Minibinder design against a bacteriocin immunity protein from Listeria weihenstephanensis

Target: MEQGSKQLVHELYNSLEQPDMKEVKDALLKVYAKLKDEDSKDNIALIGPLVKFIYFTAFAQKLHFNEEQNKLIGKLSDIGKTAHPEGLLRPSIRPF

Starting binder: PSPKERLISIFEEALEVSEDGAYDDSYEIMFKANNLVPYVKNSEKFKKIFDELLKFLMPVMSGELIISPKDFLKRFKKYVKKALKLVKEQ

Folding the sequences together gives this model.
Amino acid sequence: MEQGSKQLVHELYNSLEQPDMKEVKDALLKVYAKLKDEDSKDNIALIGPLVKFIYFTAFAQKLHFNEEQNKLIGKLSDIGKTAHPEGLLRPSIRPF
Amino acid sequence: PSPKERLISIFEEALEVSEDGAYDDSYEIMFKANNLVPYVKNSEKFKKIFDELLKFLMPVMSGELIISPKDFLKRFKKYVKKALKLVKEQ
Repeated sequence: MEQGSKQLVHELYNSLEQPDMKEVKDALLKVYAKLKDEDSKDNIALIGPLVKFIYFTAFAQKLHFNEEQNKLIGKLSDIGKTAHPEGLLRPSIRPF
Repeated sequence: PSPKERLISIFEEALEVSEDGAYDDSYEIMFKANNLVPYVKNSEKFKKIFDELLKFLMPVMSGELIISPKDFLKRFKKYVKKALKLVKEQ
């Protein structure tokens, strides 16, 4: 991976200019504040739930992302999927 | 591929989700499906199915409903089957 999770969260946050993205932006900001500069197990543990929150929020609020935003979300999803199986067994979205 | 064809593919993928990916894959699939619904016919019928699915997903996501991956998938796939039938009827 060429970009770390913290940079990707920052870029996604800055790309969200639509007014209906407040809840997604708030979540990105909260996670950003907790992310370390160097990707670690701790960072990955935050990114997985963040992406699940984004997926659910977009479905519930019928949010639509442009091509750039979808690319960034996809990269974050790839990082979050390196989380171990314990994350897959928990339905709850919120540990951030 | 057309929005209809993409949506059929997404729903068919959803029917193959295993217990290992029950929650993560299901949420991702619904995100992808949501992006395509505006481009297909009968969007009101899709909205009904998705609203019912959301009513199921909300307590699961919040932790109010404790459900096994197996039972989650059983209920999730019932909604997927309804949606797949609807898109194929177009």

All structures and effects on binding were computed, and none was tested experimentally.

Design 1. With D to S at binder position 20, predicted binding dropped relative to the reference, meaning the best design so far, here the starting binder. D20 lay in a loop and only grazed target L88, so its contacts did not explain the loss. The variant could not be placed reliably on the target, and the mutation was discarded.

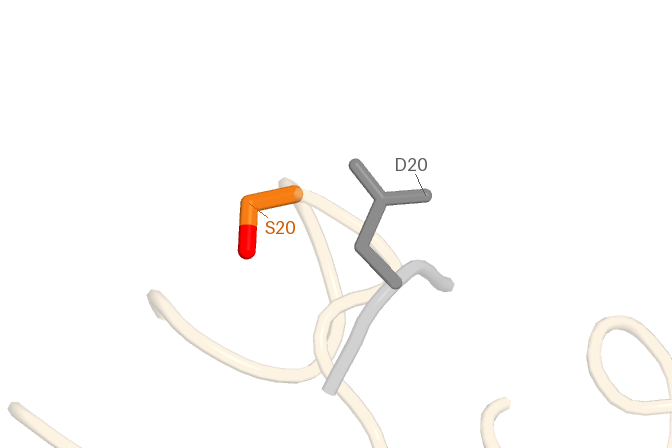
D to S at position 20, overlaid on the reference pose, with no target residue near enough to draw; close-ups show old side chains in gray, new ones in orange and target residues in blue. Here and below, any dashes link polar atoms that lie close in one sampled model; the text follows the consensus of the predictions, so the two can differ.

Design 2. Checked in silico, L to F at position 53 looked like a large downgrade. L53, in binder helix 3, had rested against target F59. The variant had no dependable pose, perhaps because a rigid ring did not fit where leucine had. L53 stayed.

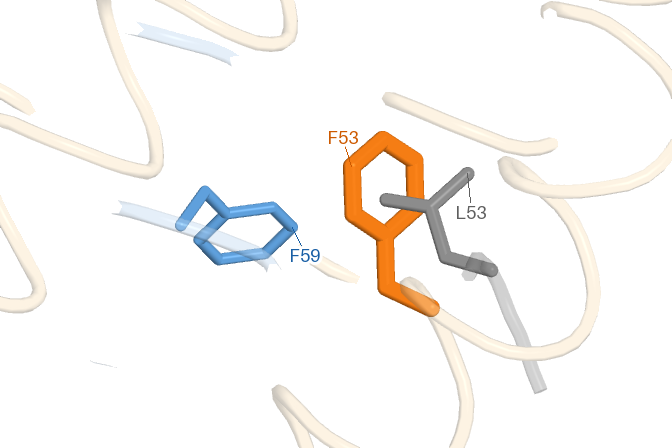
L to F at position 53, with target F59.

Design 3. Introducing V to L at position 60 was expected to make little difference to binding. Both side chains lay against target P91, so this helix 3 site seemed to accept a larger aliphatic group without profiting from it. The reference was unchanged.

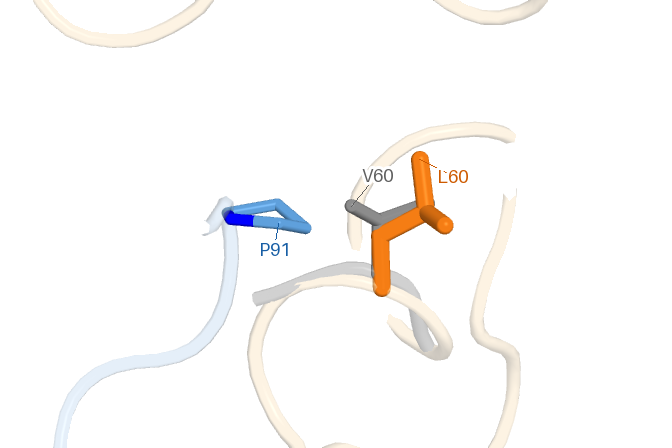
V to L at position 60, with target P91.

Design 4. With N to Y at position 35 and F to L at position 50, the target was predicted to be held about equally tightly. In helix 2, Y35 packed against target N70, which N35 had only brushed, while L50 in helix 3 gave up the contact with target F59. The pose shifted, and binder D25 gained a salt bridge to target K81 as binder D51 lost its bridge to target K62. Gains and losses may have cancelled, and neither mutation was kept.

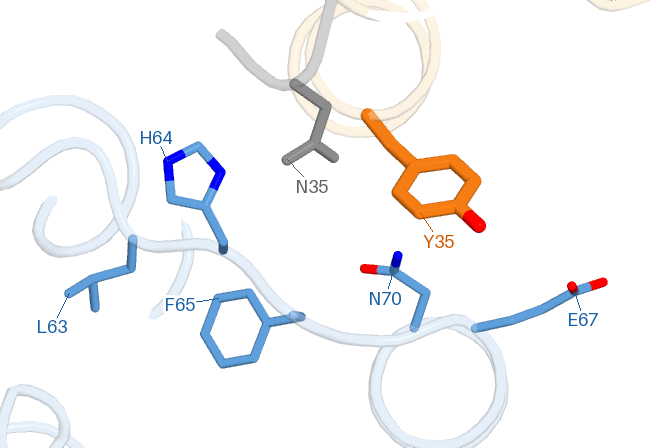
N to Y at position 35, with target L63, H64, F65, E67 and N70.

Design 5. Swapping F to R at position 50 gave a weaker binder in the model. Arginine still reached target F59, but it brought a positive charge close to target K62, and the salt bridge from binder D51 to that lysine disappeared. Design 4 had lost the same bridge without a net penalty, which pointed to repulsion as the likelier cause. F50 was retained.

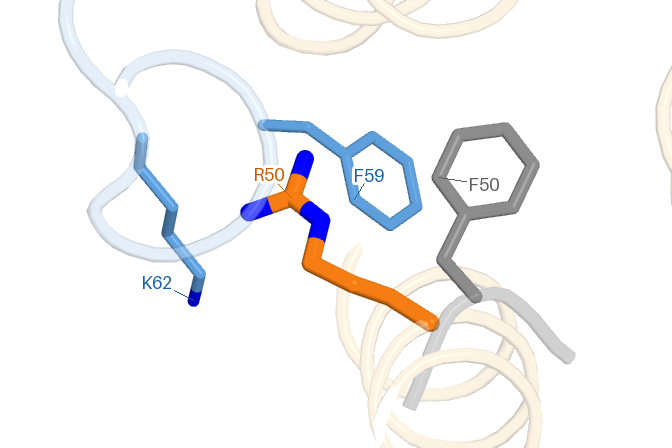
F to R at position 50, with target F59 and K62.

Design 6. When L to A at position 57 and V to A at position 60 were introduced, the prediction was much looser binding. These helix 3 residues had covered target F59 and P91, respectively. The variant could not be positioned with certainty, plausibly because alanine was too short to maintain that nonpolar surface. The mutations were rejected as a pair, with their separate costs unknown.

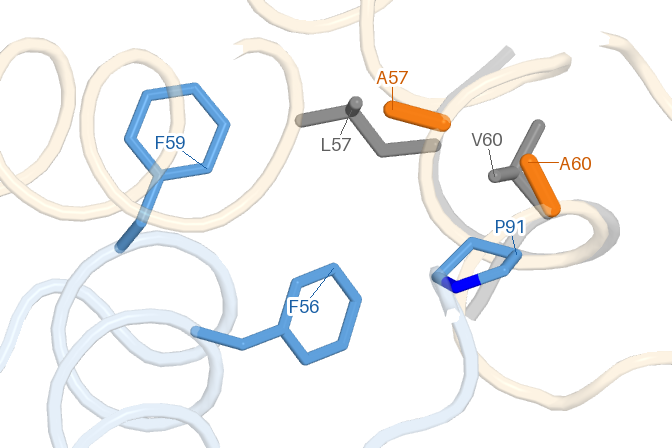
L to A at position 57 and V to A at position 60, overlaid on the reference pose, with target F56, F59 and P91.

Design 7. Given Y to Q at position 23, predicted binding stayed about level. The tyrosine, in helix 2, had lain against target L89 and P91, whereas glutamine merely skimmed target S92. Those ring contacts apparently contributed little, and the reference stood.

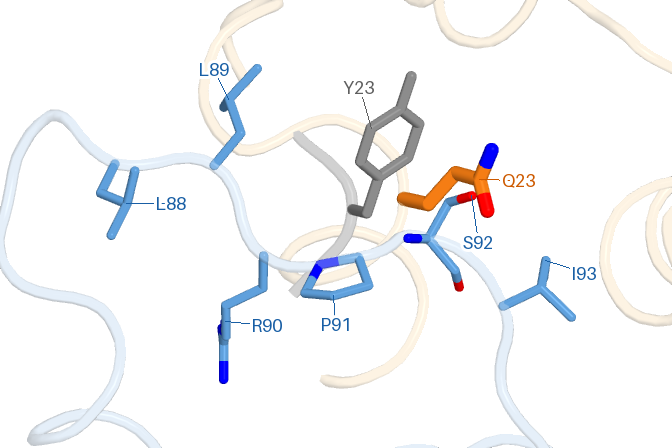
Y to Q at position 23, with target L88 through I93.

Design 8. Modelled together, M to D at position 30 and L to A at position 54 looked like a severe downgrade. Binder M30 and L54 had met target F59 from helices 2 and 3, and L54 had also touched target F56 and A60. No reliable pose emerged. A charge beside an aromatic ring or the loss of leucine's bulk could each have been responsible, and both mutations were dropped.

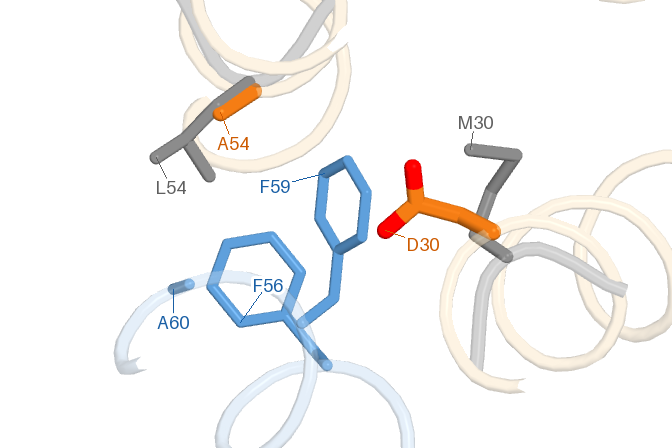
M to D at position 30 and L to A at position 54, overlaid on the reference pose, with target F56, F59 and A60.

Design 9. Combining Y to F at position 27 with F to Y at position 31 was expected to tighten binding. In helix 2, F27 kept its contacts with target K52 and Y55 and added F56, but lost the hydrogen bond to the backbone of target P91. Binder Y31 gave up target I73, while forming hydrogen bonds to target N70 and the backbone of target F65. This comparison alone could not divide the credit. The double mutant became the reference.

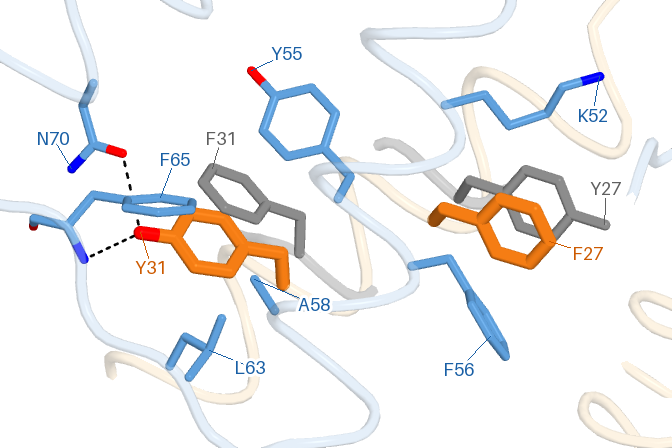
Y to F at position 27 and F to Y at position 31, with target K52, Y55, F56, A58, F65 and N70.

Design 10. With Y to F at position 31, a reversion, the target was predicted to be held far more tightly. The hydrogen bonds of Y31 vanished, the pose shifted, and F31 nestled among target I54, Y55, A58, F59, F65 and I73. Binder N34 and N35 gained hydrogen bonds to the target loop from L63 to F65. The largely nonpolar pocket seemed to suit a ring without a hydroxyl. This new reference differed from the start only by F27, so that mutation accounted for the net gain.

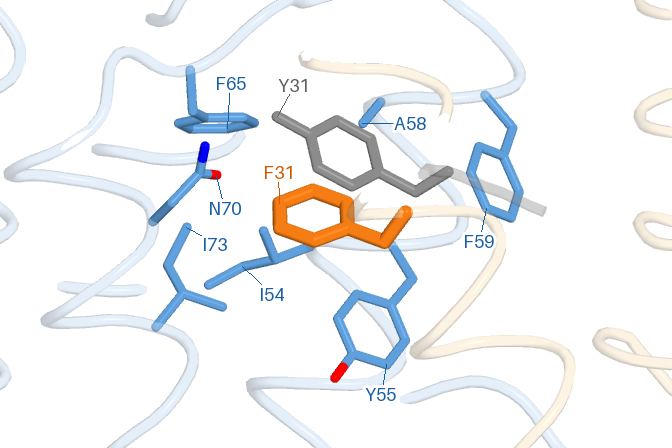
Y to F at position 31, with target I54, Y55, A58, F59, F65, N70 and I73.

Design 11. Swapping G to N at position 21 and M to V at position 58 produced a stronger predicted binder. N21, in a loop, lightly touched target E86 and G87, where glycine had made no lasting contact. V58, in helix 3, met target F56, F59 and A60 just as methionine had. Binder M30 and L57 regained target F59, and binder S62 reached target F56. The smaller valine may have let its neighbors approach, although neither mutation was tried alone. Both entered the reference.

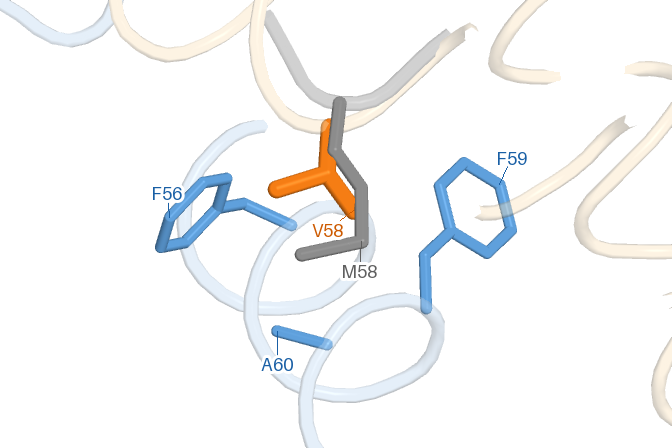
M to V at position 58, with target F56, F59 and A60.

Design 12. With R to Y at position 6 and Y to F at position 23, the model showed much looser binding. R6, in binder helix 1, had formed a salt bridge with target E67, which tyrosine could not replace. F23 lost only faint contacts with target L88 and L89, and binder F31 slipped away from target I54 and F59. Since position 23 had tolerated glutamine earlier, suspicion fell on position 6. Neither mutation was kept.

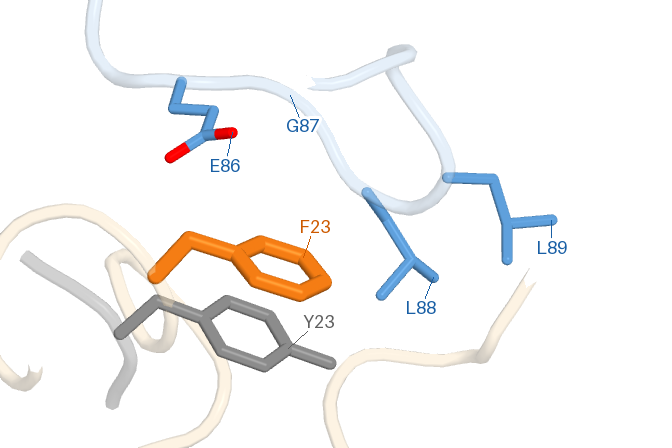
Y to F at position 23, with target E86, G87, L88 and L89.

Design 13. Given E to R at position 13 and L to K at position 84, computed binding held roughly steady. These positions, in binder helices 1 and 4, had no persistent contact with the target before or after, which probably explained why the added positive charge mattered little. The reference was unchanged.

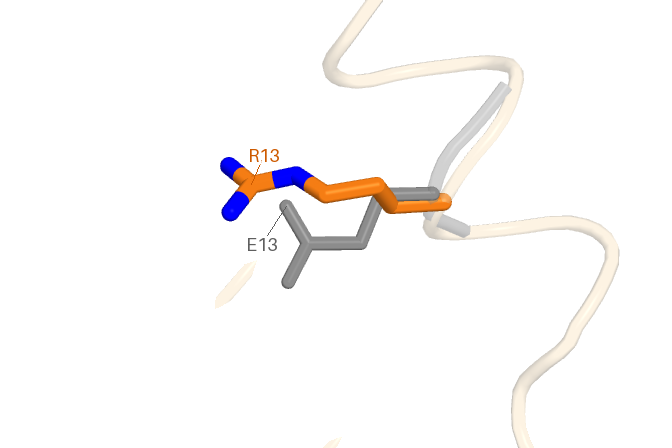
E to R at position 13, with no target residue near enough to draw.

Design 14. Checked in silico, R to F at position 6 looked like a major downgrade. The salt bridge to target E67 was lost, phenylalanine found no partner, and binder F31 again left target I54 and F59. This single mutation showed that position 6 mattered by itself, probably because the charge pair helped to hold the pose. R6 stayed.

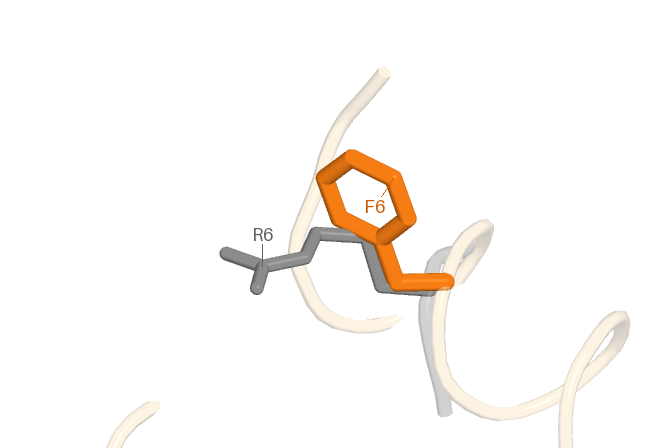
R to F at position 6, with the old binder overlaid on the new pose and no target residue near enough to draw.

Design 15. Introducing N to T at position 35 and I to A at position 66 was expected to weaken binding greatly. T35 kept the hydrogen bond to target N70 but lost the packing and backbone hydrogen bond that N35 had made with target F65. In a binder loop, A66 scarcely reached target R90, against which isoleucine had rested. Either loss of reach could have been costly, and both mutations were rejected.

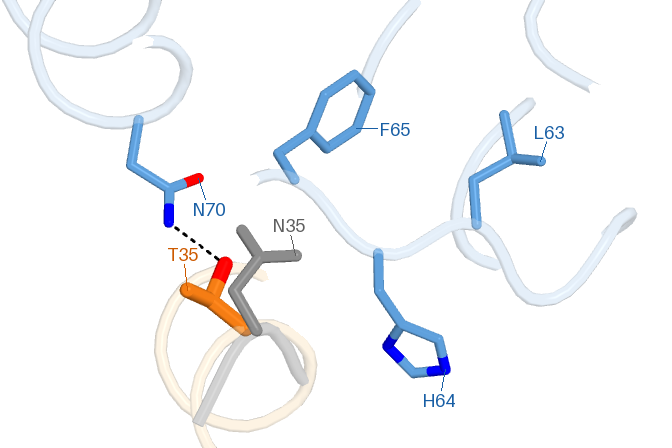
N to T at position 35, with target L63, H64, F65 and N70.

Design 16. With E to D at position 28 and L to N at position 54, the predicted hold on the target was far weaker. D28, in helix 2, preserved the packing against target Y55 and the salt bridge to target K81, and added a hydrogen bond to Y55. Binder N54 still touched target F59, but binder F31 lost target I54 and F59. A polar amide may have been a poor cover for the F59 ring, though the shorter acid could also have displaced helix 2. The reference stood.

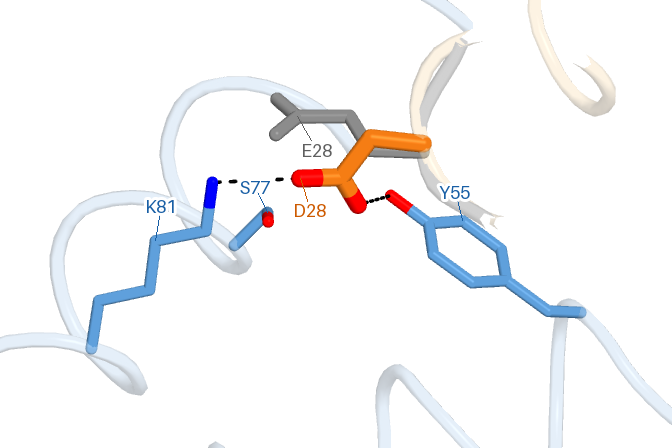
E to D at position 28, with target Y55, S77 and K81.

Design 17. Swapping R to Y at position 6 and N to D at position 35 left a much weaker predicted binder, with no trustworthy pose. Tyrosine could not form the salt bridge to target E67, and aspartate lacked the amide hydrogens with which N35 could donate bonds to target F65 and N70. Replacing R6 had been costly already, so the effect of D35 remained unknown. Both were discarded.

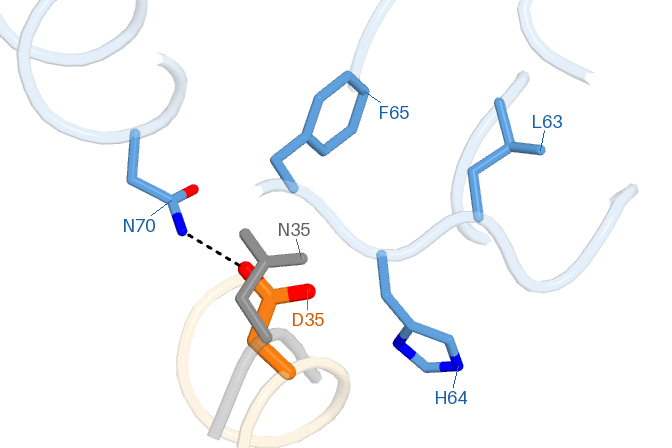
N to D at position 35, with target L63, H64, F65 and N70.

Design 18. When M to R at position 61 was introduced, the model showed far looser binding. M61, in helix 3, had spanned target Y55, F56 and F59, whereas arginine kept only F56. The bridge from binder R6 to target E67 also broke, and binder F31 lost target I54 and F59. This aromatic patch seemed to prefer a flexible, uncharged side chain, and M61 was retained.

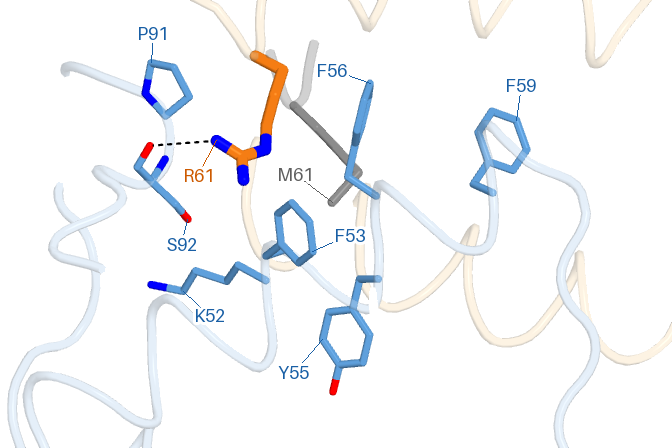
M to R at position 61, with nearby target residues including Y55, F56 and F59.

Design 19. Given I to V at position 66, predicted binding fell sharply. Valine, one methylene smaller, only grazed target R90. Binder R6 again lost target E67, and binder F31 lost target I54 and F59. Together with design 15, this suggested that the loop needed isoleucine's reach, although the local change alone hardly explained so large an effect. The mutation was not kept.

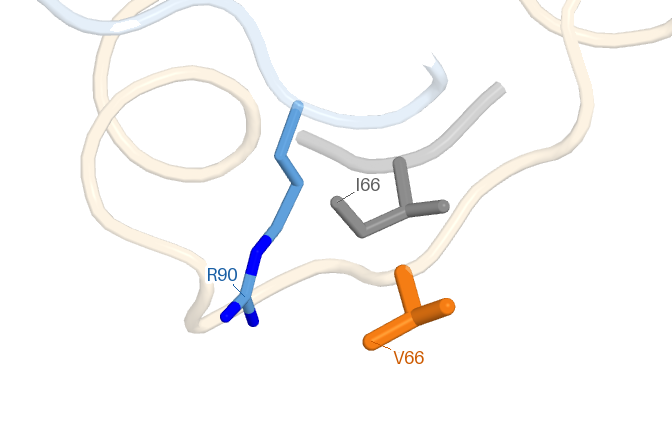
I to V at position 66, with target R90.

Design 11 was the best overall, with a confidently modelled interface and far stronger predicted binding than the start. It carried G to N at position 21, Y to F at position 27 and M to V at position 58.

Final binder: PSPKERLISIFEEALEVSEDNAYDDSFEIMFKANNLVPYVKNSEKFKKIFDELLKFLVPVMSGELIISPKDFLKRFKKYVKKALKLVKEQ

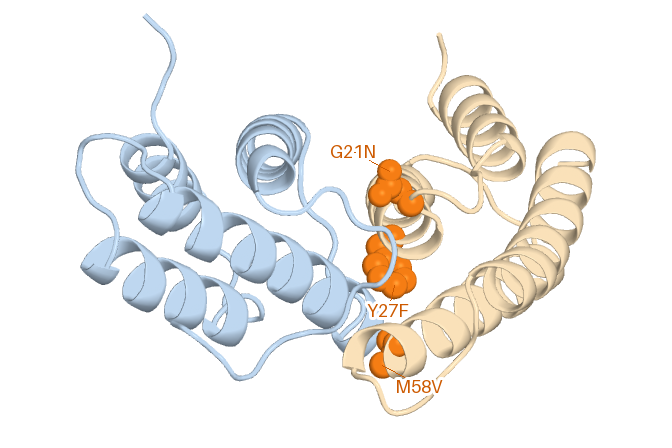
The final complex, with the target in pale blue, the binder in pale orange and side chains that differ from the start as orange spheres.

The predictions favored a nonpolar center against this target. Binder F31 filled the pocket formed by target I54, Y55, A58, F59, F65 and I73, while binder M30, L54, L57, V58 and M61 covered target F59 and its neighbors. Phenylalanine was preferred to tyrosine at both 27 and 31. Around this center, the models favored binder R6 opposite target E67 and binder I66 against target R90. The best design also paired binder D24, E28 and D51 with target K52, K81 and K62, respectively, and used the amides of binder N34 and N35 along the target loop from L63 to F65, although none of these was tested alone.

The predictions disfavored arginine at binder positions 50 and 61, aromatic rings at 6 and 53, smaller side chains at 66 and the loss of D20. Paired mutations also argued against shrinking the nonpolar cover of target F59 or making it polar. Positions 13, 23, 60 and 84 had more latitude, with neutral results for Q23, L60 and the R13 and K84 pair.